# Shaping a nanobody against ThiS

The target was the thiamine biosynthesis protein ThiS from Bermanella: MTASSDQKIKIKIRVNGEEFATEQPALLIGILQEHVQKLDIDLEHCVIAVNQCLVHRHQYDEFELKDNDEVDILTAVVGG

The starting binder was a nanobody, numbered here sequentially along its chain: EVQLVESGGGLVQAGGFLRLSCELRGSISSLYNMAWFRQAPGKEREFVAGMLGINVYQEFVKGRFTISRDNAKSTVYLQMSSLKPEDTAIYFCARPRPGGGFTLNGKGLYWGRGTQVTVSS

Predicted starting complex, target first:
């Protein structure tokens, strides 16, 4: 949906405790891909939680984020 | 040698509550990335809750279960409330091996023997 003004609903989420501004629809996979490059992490070895609830890998591309959602990208073996 | 010892399971009516305990014994005292899994008859073992930097919960226990720890006792707890018959399972605690990481499929984890939770209607 790319009609002009009302299709660009802005939200704020938190990713690993840091605020991140984005626009709806905000799919989890998109947020994760942006942070993969920034944080040099490997999503295959991460556990992803939204509001402390586990999100499985097969759900990333259908999970829609809402305003004030807290996303935690938890690495199991990857160093910092 | 590392050993995980679960306790606190039992028979409880729907709507009830239980607290499970998992004591870490042996040469490793860190409660690093400890988690609870469960396995119902005929099903695969599934993640329930874990202390993975933050507390993380499976959707089906949202708001009903709380994971916590007592470092002095080397013990992790699972406080379960609003129990449902579908929560009936053997509950296992788990922890990564030294040098390893947490996995959702349980590969590479140390496991306890489990404690049975049975919720009747």
């Amino acid at each position: 949906m790319t009609a002009s003004s009302d299709q660009k609903i802005k939200i704020k989420i938190r990713v690993n405790g840091e605020e991140f501004a984005t626009e709806q629809p905000a799919l989890l996979i998109g947020i994760l891909q942006e942070h993969v490059q920034k944080l040099d992490i490997d999503l295959e070895h991460c556990v992803i939680a939204v509001n402390q609830c586990l999100v499985h890998r097969h759900q990333y591309d259908e999970f829609e984020l809402k305003d004030n959602d807290e996303v935690d990208i938890l690495t199991a073996v990857v160093g910092g | 040698e590392v050993q995980l010892v679960e306790s606190g399971g039992g028979l409880v009516q729907a709507g009830g509550f239980l607290r499970l305990s998992c004591e870490l014994r042996g040469s490793i005292s860190s409660l690093y990335n400890m988690a609870w899994f469960r396995q119902a008859p005929g099903k695969e073992r599934e993640f329930v809750a874990g202390m993975l930097g933050i507390n993380v919960y499976q959707e089906f226990v949202k708001g009903r279960f709380t994971i916590s720890r007592d470092n002095a006792k080397s013990t992790v707890y699972l406080q379960m409330s609003s129990l449902k018959p579908e929560d009936t399972a053997i509950y296992f605690c788990a922890r990564p091996r030294p040098g390893g990481g947490f996995t959702l499929n349980g590969k590479g984890l140390y496991w306890g023997r489990g404690t049975q939770v049975t919720v009747s209607s």

The site centered on the target's strand residues V47, A49, D72, I73 and L74. Around them lay loops carrying D42, H45 and the stretch from Q52 to H56, along with the tail from V77 to G80. All structures and effects described here were computed, not measured by experiment.

In the starting binder's CDR2, I54 rested on target D72 and L74, and V56 on target A49 and L54. Binder Y57 paired its backbone with that of target Q52 and L54, while binder N55 and Q58 hydrogen-bonded to target Q52 and H56, respectively. From CDR3, F102 and L104 covered target V47, with L104 also reaching target L54. Each trial changed the best design so far, called the template.

## The binder's loops and the target's tail

Trial 1 made G101S+K107R+G108Y+L109A in CDR3. Binder G101 had grazed target A76 and V77, and the other three had no lasting contact. The prediction was that these changes may make the binder far less potent than the template. No reliable pose emerged, and the template stayed. Replacing two glycines may have restricted the loop's shape, though no single change could be blamed.

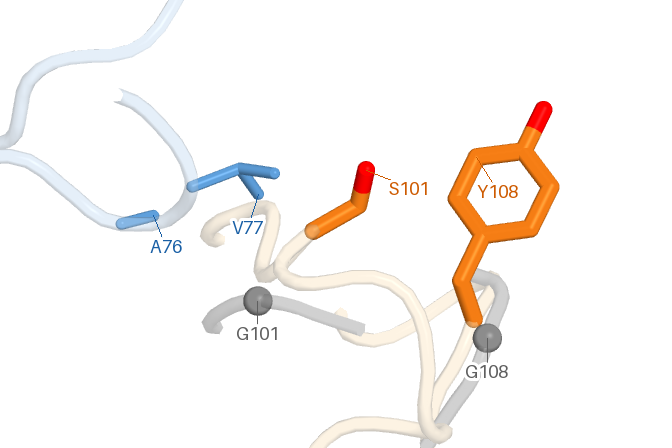
G101S and G108Y are laid onto the template's pose near target A76 and V77, with old side chains gray, new ones orange and target residues blue. In every panel, a dashed line is a polar contact in that particular model; the text follows the consensus of the predictions, so the two can differ.

Trial 2 combined N33M+I54F+G99R+G101R. Binder I54 had sat on target D72 and L74, G101 had brushed the target, and N33 and G99 had no regular partner. In a word, the predicted result was better, and this became the template.

Binder F54 now spread across target A49, D72, I73 and L74. Binder M33 reached target L74 and V78, and R101 lay against target H45, while R99 found no steady partner. Binder L52 also settled onto target L74, although N55 lost its bond to target Q52. Fuller burial of the hydrophobic strand surface probably helped, but the four changes shared the credit.

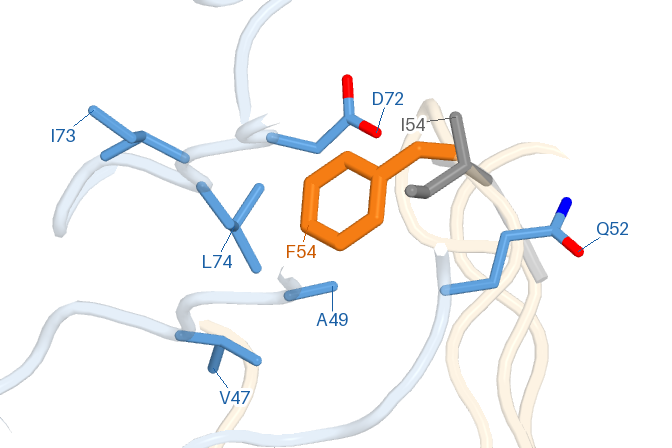
I54F is shown with target V47, A49, Q52, D72, I73 and L74.

Trial 3 made Y32D in CDR1, where the tyrosine had leaned on target V78. According to the structural model, the change increased binding, and it was carried forward. The aspartate made no lasting contact, so the contacts did not explain the gain.

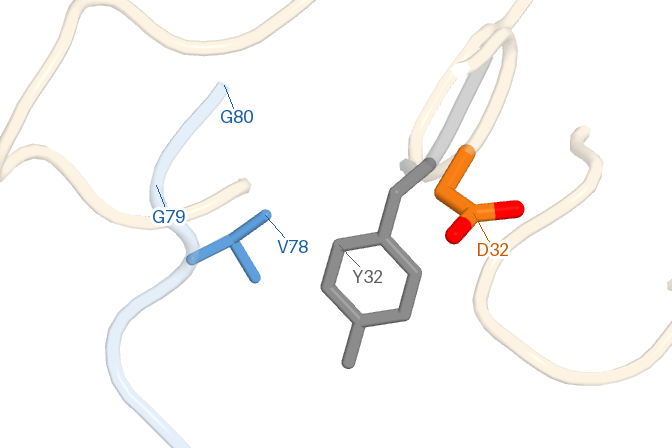
Y32D is shown near target V78, G79 and G80.

## Around target L74 and H45

Trial 4 made L52P, replacing a binder leucine that lay on target L74. With proline in place, predicted binding fell sharply. The proline still touched target L74 and binder F54 gained target V47, but the pose shifted. Proline restricts the backbone and lacks an amide hydrogen, so it may have distorted CDR2.

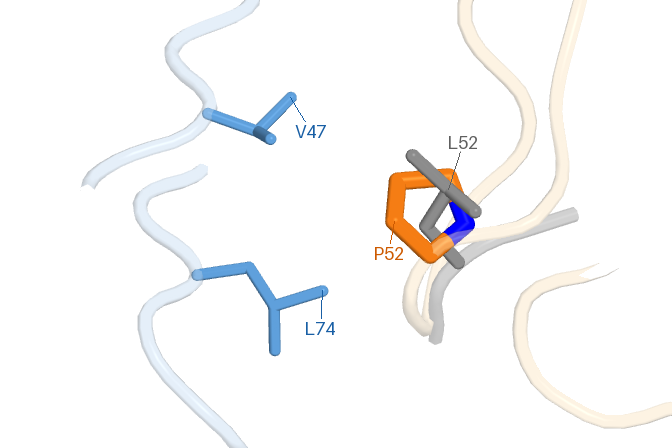
L52P is shown beside target V47 and L74.

Trial 5 made R101S, where the arginine had both pressed against and hydrogen-bonded to target H45. The computed consequence for complex formation was a large loss. Serine bonded instead to the backbone of target V77, and the pose moved. The position seemed to need a long side chain to reach target H45, and a hydrogen bond elsewhere was apparently no substitute.

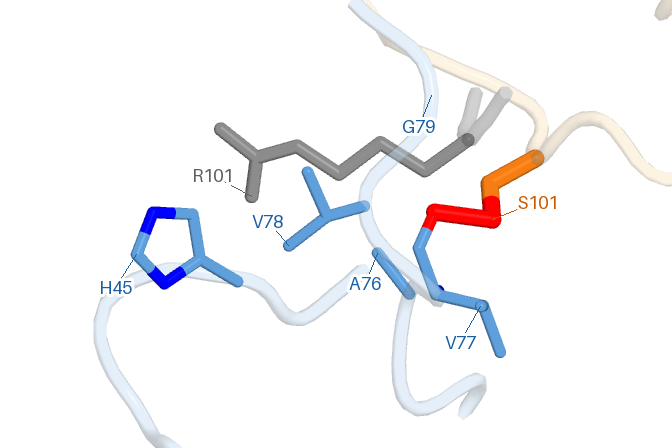
R101S is shown with target H45 and A76 through G79.

## CDR3 and the CDR2 backbone pairing

Trial 6 made R95V at the base of CDR3, where the arginine had no steady contact with ThiS. In this variant, modelled recognition of the target was far poorer. Valine made no lasting contact either, leaving the result unexplained by contacts. The arginine might have supported the loop from within the binder.

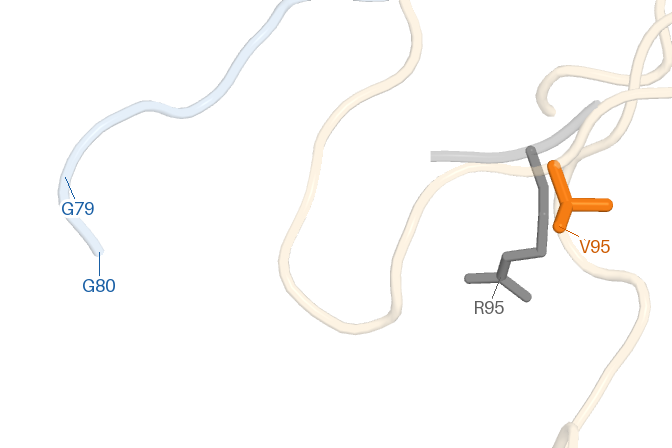
R95V is shown with target G79 and G80.

Trial 7 made Y57S. The binder's tyrosine had rested on target Q52 while its backbone paired with target Q52 and L54. The model suggested that serine may leave the binder much less potent than the template. The nanobody took a different pose, with the pairing gone and S57 only skimming target V77. Serine can make the same backbone bonds, so the ring probably helped hold this segment in position.

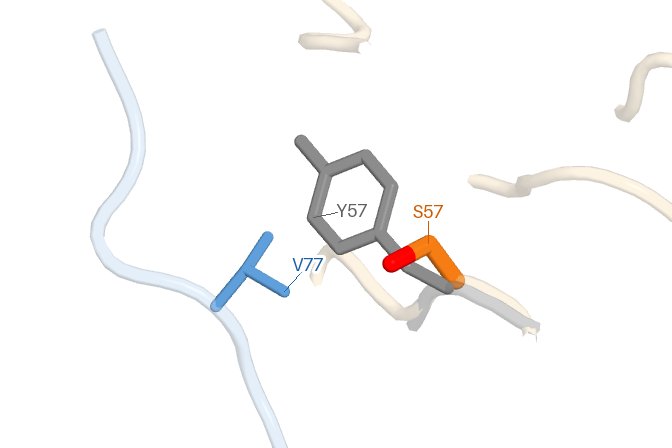
Y57S is shown near target V77, with the old binder laid onto the new pose.

Trial 8 combined S30R+Y57N+G100D+F102Y. Binder Y57 had supplied that backbone pairing, F102 had covered target V47, G100 had grazed target V78, and S30 had no regular partner. The short verdict on predicted binding was far worse. No dependable pose was found. Losing the ring at binder position 57 was a plausible cause, given Y57S, but the other changes could also have contributed.

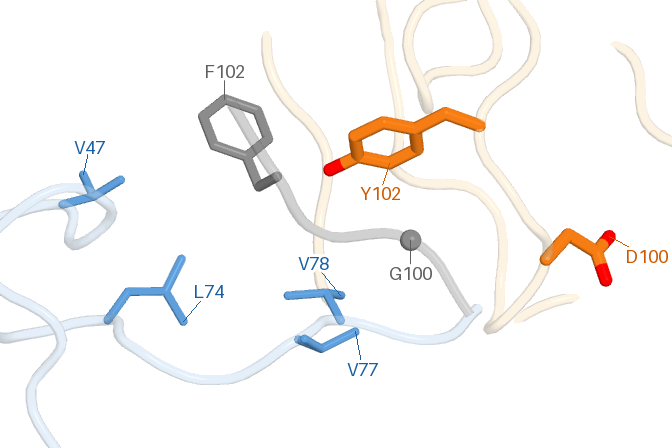
F102Y and G100D are laid onto the template's pose beside target V47, L74, V77 and V78.

Trial 9 made S30K+R101F+F102Y+L104D. Binder S30 had been free of steady contacts, R101 had bonded to target H45, F102 had touched target V47, and L104 had spanned target V47 and L54. By the model's account, the set greatly decreased binding. The binder could not be placed with confidence. Putting a charged aspartate against hydrophobic side chains was likely costly, as was giving up the arginine.

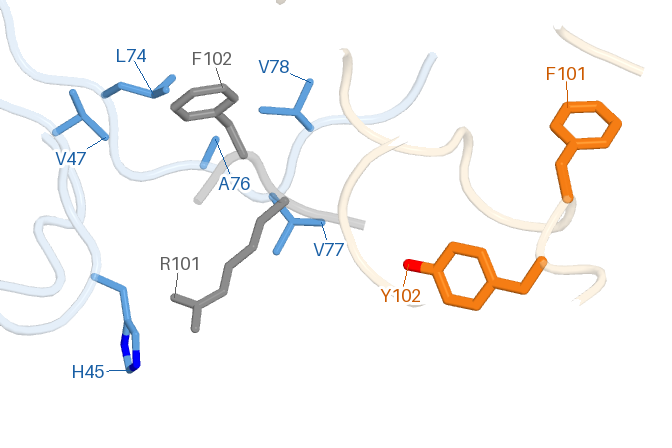
R101F and F102Y are laid onto the template's pose near target H45, V47, L74 and A76 through V78.

Trial 10 made S29T+E59Q+R99N+F102I. Binder E59 had lain against target C53 and F102 against target V47, while R99 had brushed target V78 and S29 had no stable contact. With these changes in place, expected binding dropped steeply, and again no trustworthy pose emerged. Trials 8 to 10 all replaced binder F102, hinting that target V47 suited a plain aromatic ring, but none tested that alone.

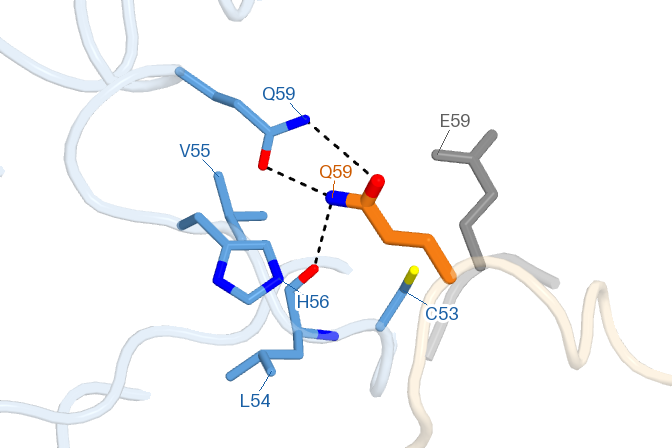
E59Q is shown with target C53, L54, V55, H56 and Q59.

## CDR2 from target L74 to H56

Trial 11 made L52A, shortening the binder leucine that rested on target L74. The predicted effect on complex formation was a heavy loss. Alanine kept that contact, binder F102 also reached target L74, and binder R99 gained a backbone bond to target V78. Those additions did not account for the outcome. Together with L52P, it suggested that leucine's bulk and shape mattered more than simply touching the target.

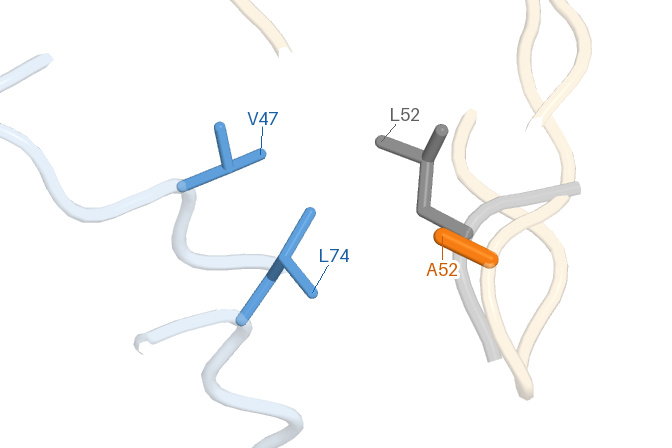
L52A is shown beside target V47 and L74.

Trial 12 made Q58E, where the glutamine had hydrogen-bonded to target H56. Predicted recognition of the target was better in this variant, which became the template. Glutamate kept the bond and also nestled against the histidine, although binder Y57 no longer lay against target Q52. A carboxylate is a strong hydrogen-bond acceptor and may have suited target H56 better, especially if the histidine carried some positive charge.

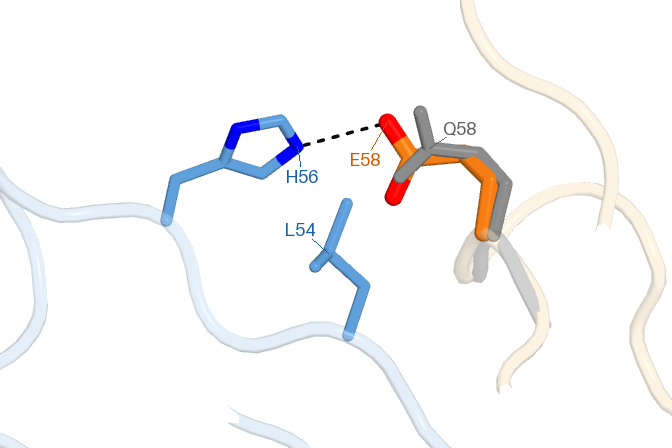
Q58E is shown with target L54 and H56.

## The hydrophobic face of the strands

Trial 13 made L52P+F54Y+N55Q+Y57F. In the new template, binder L52 had touched target V47 and L74, and F54 had covered target A49, D72, I73 and L74. Binder N55 had grazed target Q52, next to the backbone pairing of Y57. As modelled, these changes may render the binder far less potent. There was no reliable pose to inspect, but L52P had already been damaging alone and was a likely contributor.

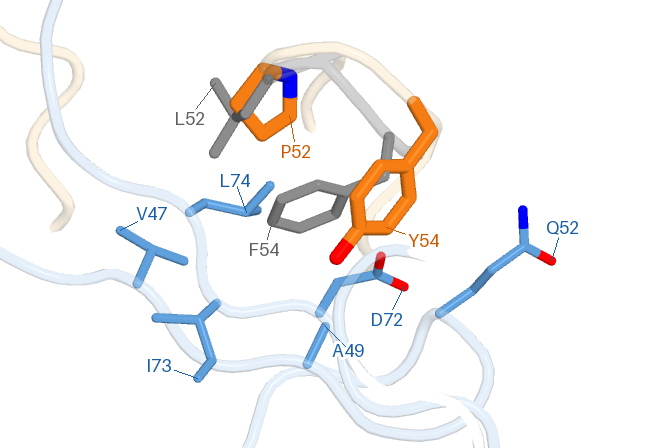
F54Y and L52P are shown with target V47, A49, Q52, D72, I73 and L74.

Trial 14 combined L52Y+F54I+N55H+R101S. Binder L52 and F54 had covered the strands, and N55 had skimmed target Q52. Binder R101 by now formed a salt bridge with target D42 and lay along target H45 and V77. Summed up briefly, the prediction was much worse.

Binder Y52 touched target V47, L74 and T75, and H55 made a backbone bond to target Q52. However, binder I54 reached only target D72 and L74, M33 lost target L74, and S101 merely brushed target A76 and V77. The new contacts probably could not repay the lost salt bridge and thinner cover of the strands.

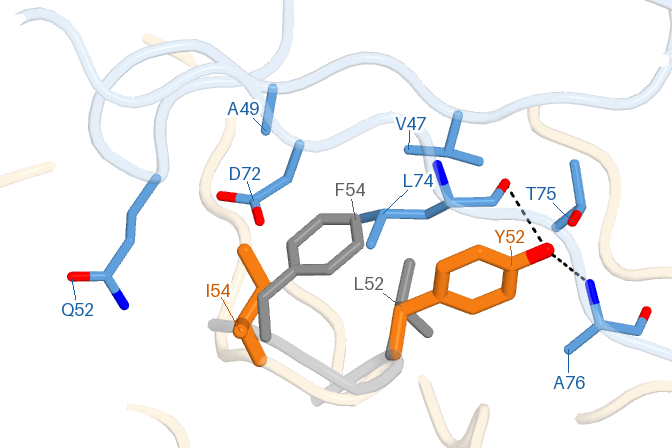
F54I and L52Y are shown with target V47, A49, D72, L74 and T75.

Trial 15 made F54V+V56I+P98L+R99S. Beside binder F54 on the strands, V56 had sat on target A49 and L54. Binder P98 had lightly touched target V78 and G80, and R99 had paired its backbone with target V78. The structural model indicated decreased binding.

The pose shifted, with binder V54 reaching only target D72 and L74. Binder I56 added target L74 and N55 regained its bond to target Q52, but binder L98 and S99 had no steady contact. Binder M33 and L52 both left target L74, and M33 also left target V78. A looser grip on the strands and tail was the likely cost.

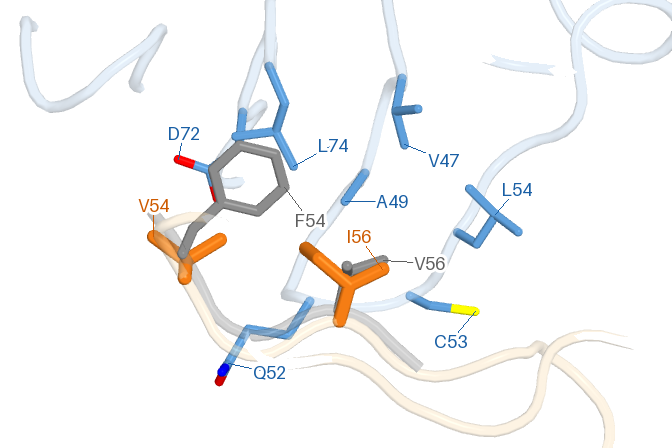
V56I and F54V are shown with target A49, Q52, L54, D72 and L74.

Trial 16 made M33N+V56L+R99S+R101P. Binder M33 had bridged target L74 and V78, and V56 had covered target A49 and L54. Binder R99 had bonded to the tail's backbone, and R101 had engaged target D42, H45 and V77. With this set in place, computed binding fell a long way.

Binder L56 kept the valine's partners in a shifted pose, but N33 and S99 had no lasting contact, and P101 only grazed the tail. Binder F54 traded target I73 for Q52, while binder L52 lost target L74 and binder P96 lost target V78. Removing R101 probably contributed, as trial 5 suggested.

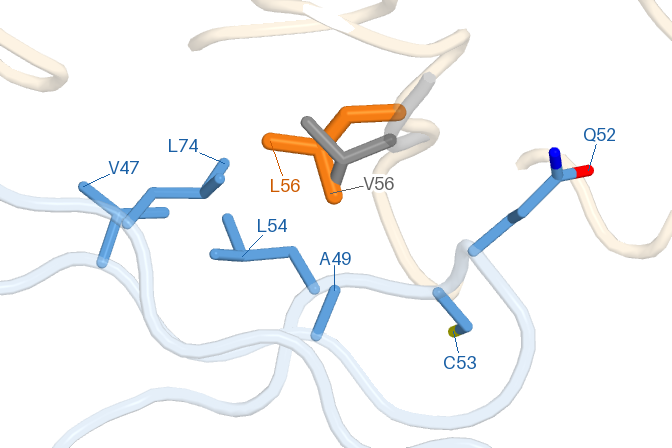
V56L is shown with target V47, A49, Q52, C53, L54 and L74.

Trial 17 made F54Y alone, adding a hydroxyl to the ring that covered target A49, D72, I73 and L74. Its modelled consequence for the complex was a large loss. Tyrosine kept target D72 and L74 but lost A49 and I73. The hydroxyl may have found neither room nor a bonding partner, pushing the ring out of its seat.

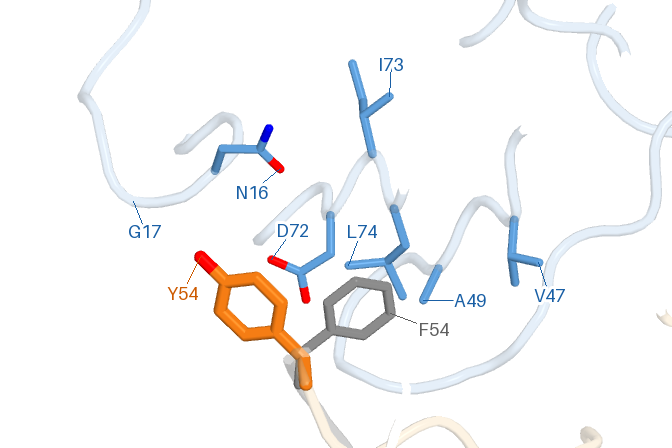
F54Y is shown with target N16, G17, V47, A49, D72, I73 and L74.

## The whole interface

The best design came from trial 12 and carried Y32D+N33M+I54F+Q58E+G99R+G101R. It was predicted to bind far better than the start, with a confidently modelled interface.

Its sequence was: EVQLVESGGGLVQAGGFLRLSCELRGSISSLDMMAWFRQAPGKEREFVAGMLGFNVYEEFVKGRFTISRDNAKSTVYLQMSSLKPEDTAIYFCARPRPRGRFTLNGKGLYWGRGTQVTVSS

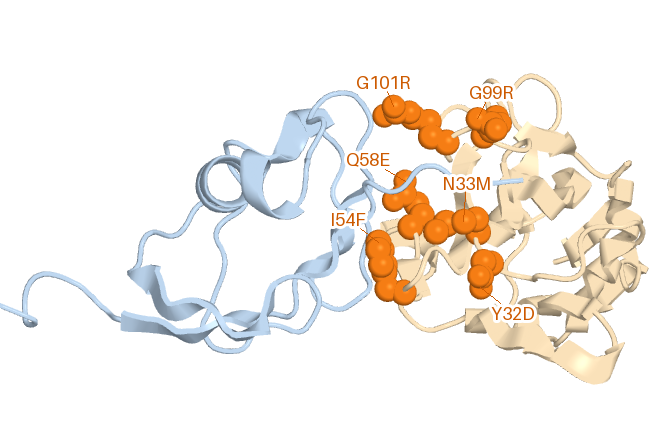
The final complex is shown with the target pale blue, the binder pale orange and the side chains that differ from the start as orange spheres.

The predictions favored a closely fitted hydrophobic cover over target V47, A49, I73 and L74. Single changes supported leucine at binder position 52 and phenylalanine at 54. Binder M33, V56, F102 and L104 completed the cover, though they were only changed in combinations.

Around that patch, the predictions favored tyrosine at binder position 57 for backbone pairing with target Q52 and L54, glutamate at 58 facing target H56, and arginine at 101 reaching target D42 and H45. Binder R99 and G100 held target V78 through their backbones. Aspartate at binder position 32 and arginine at 95 were preferred to the alternatives tried, despite making no steady contact.

The binder changes to avoid, by these predictions, were proline or alanine at 52, a hydroxyl on the ring at 54, a short serine at 57 or 101, and valine at 95.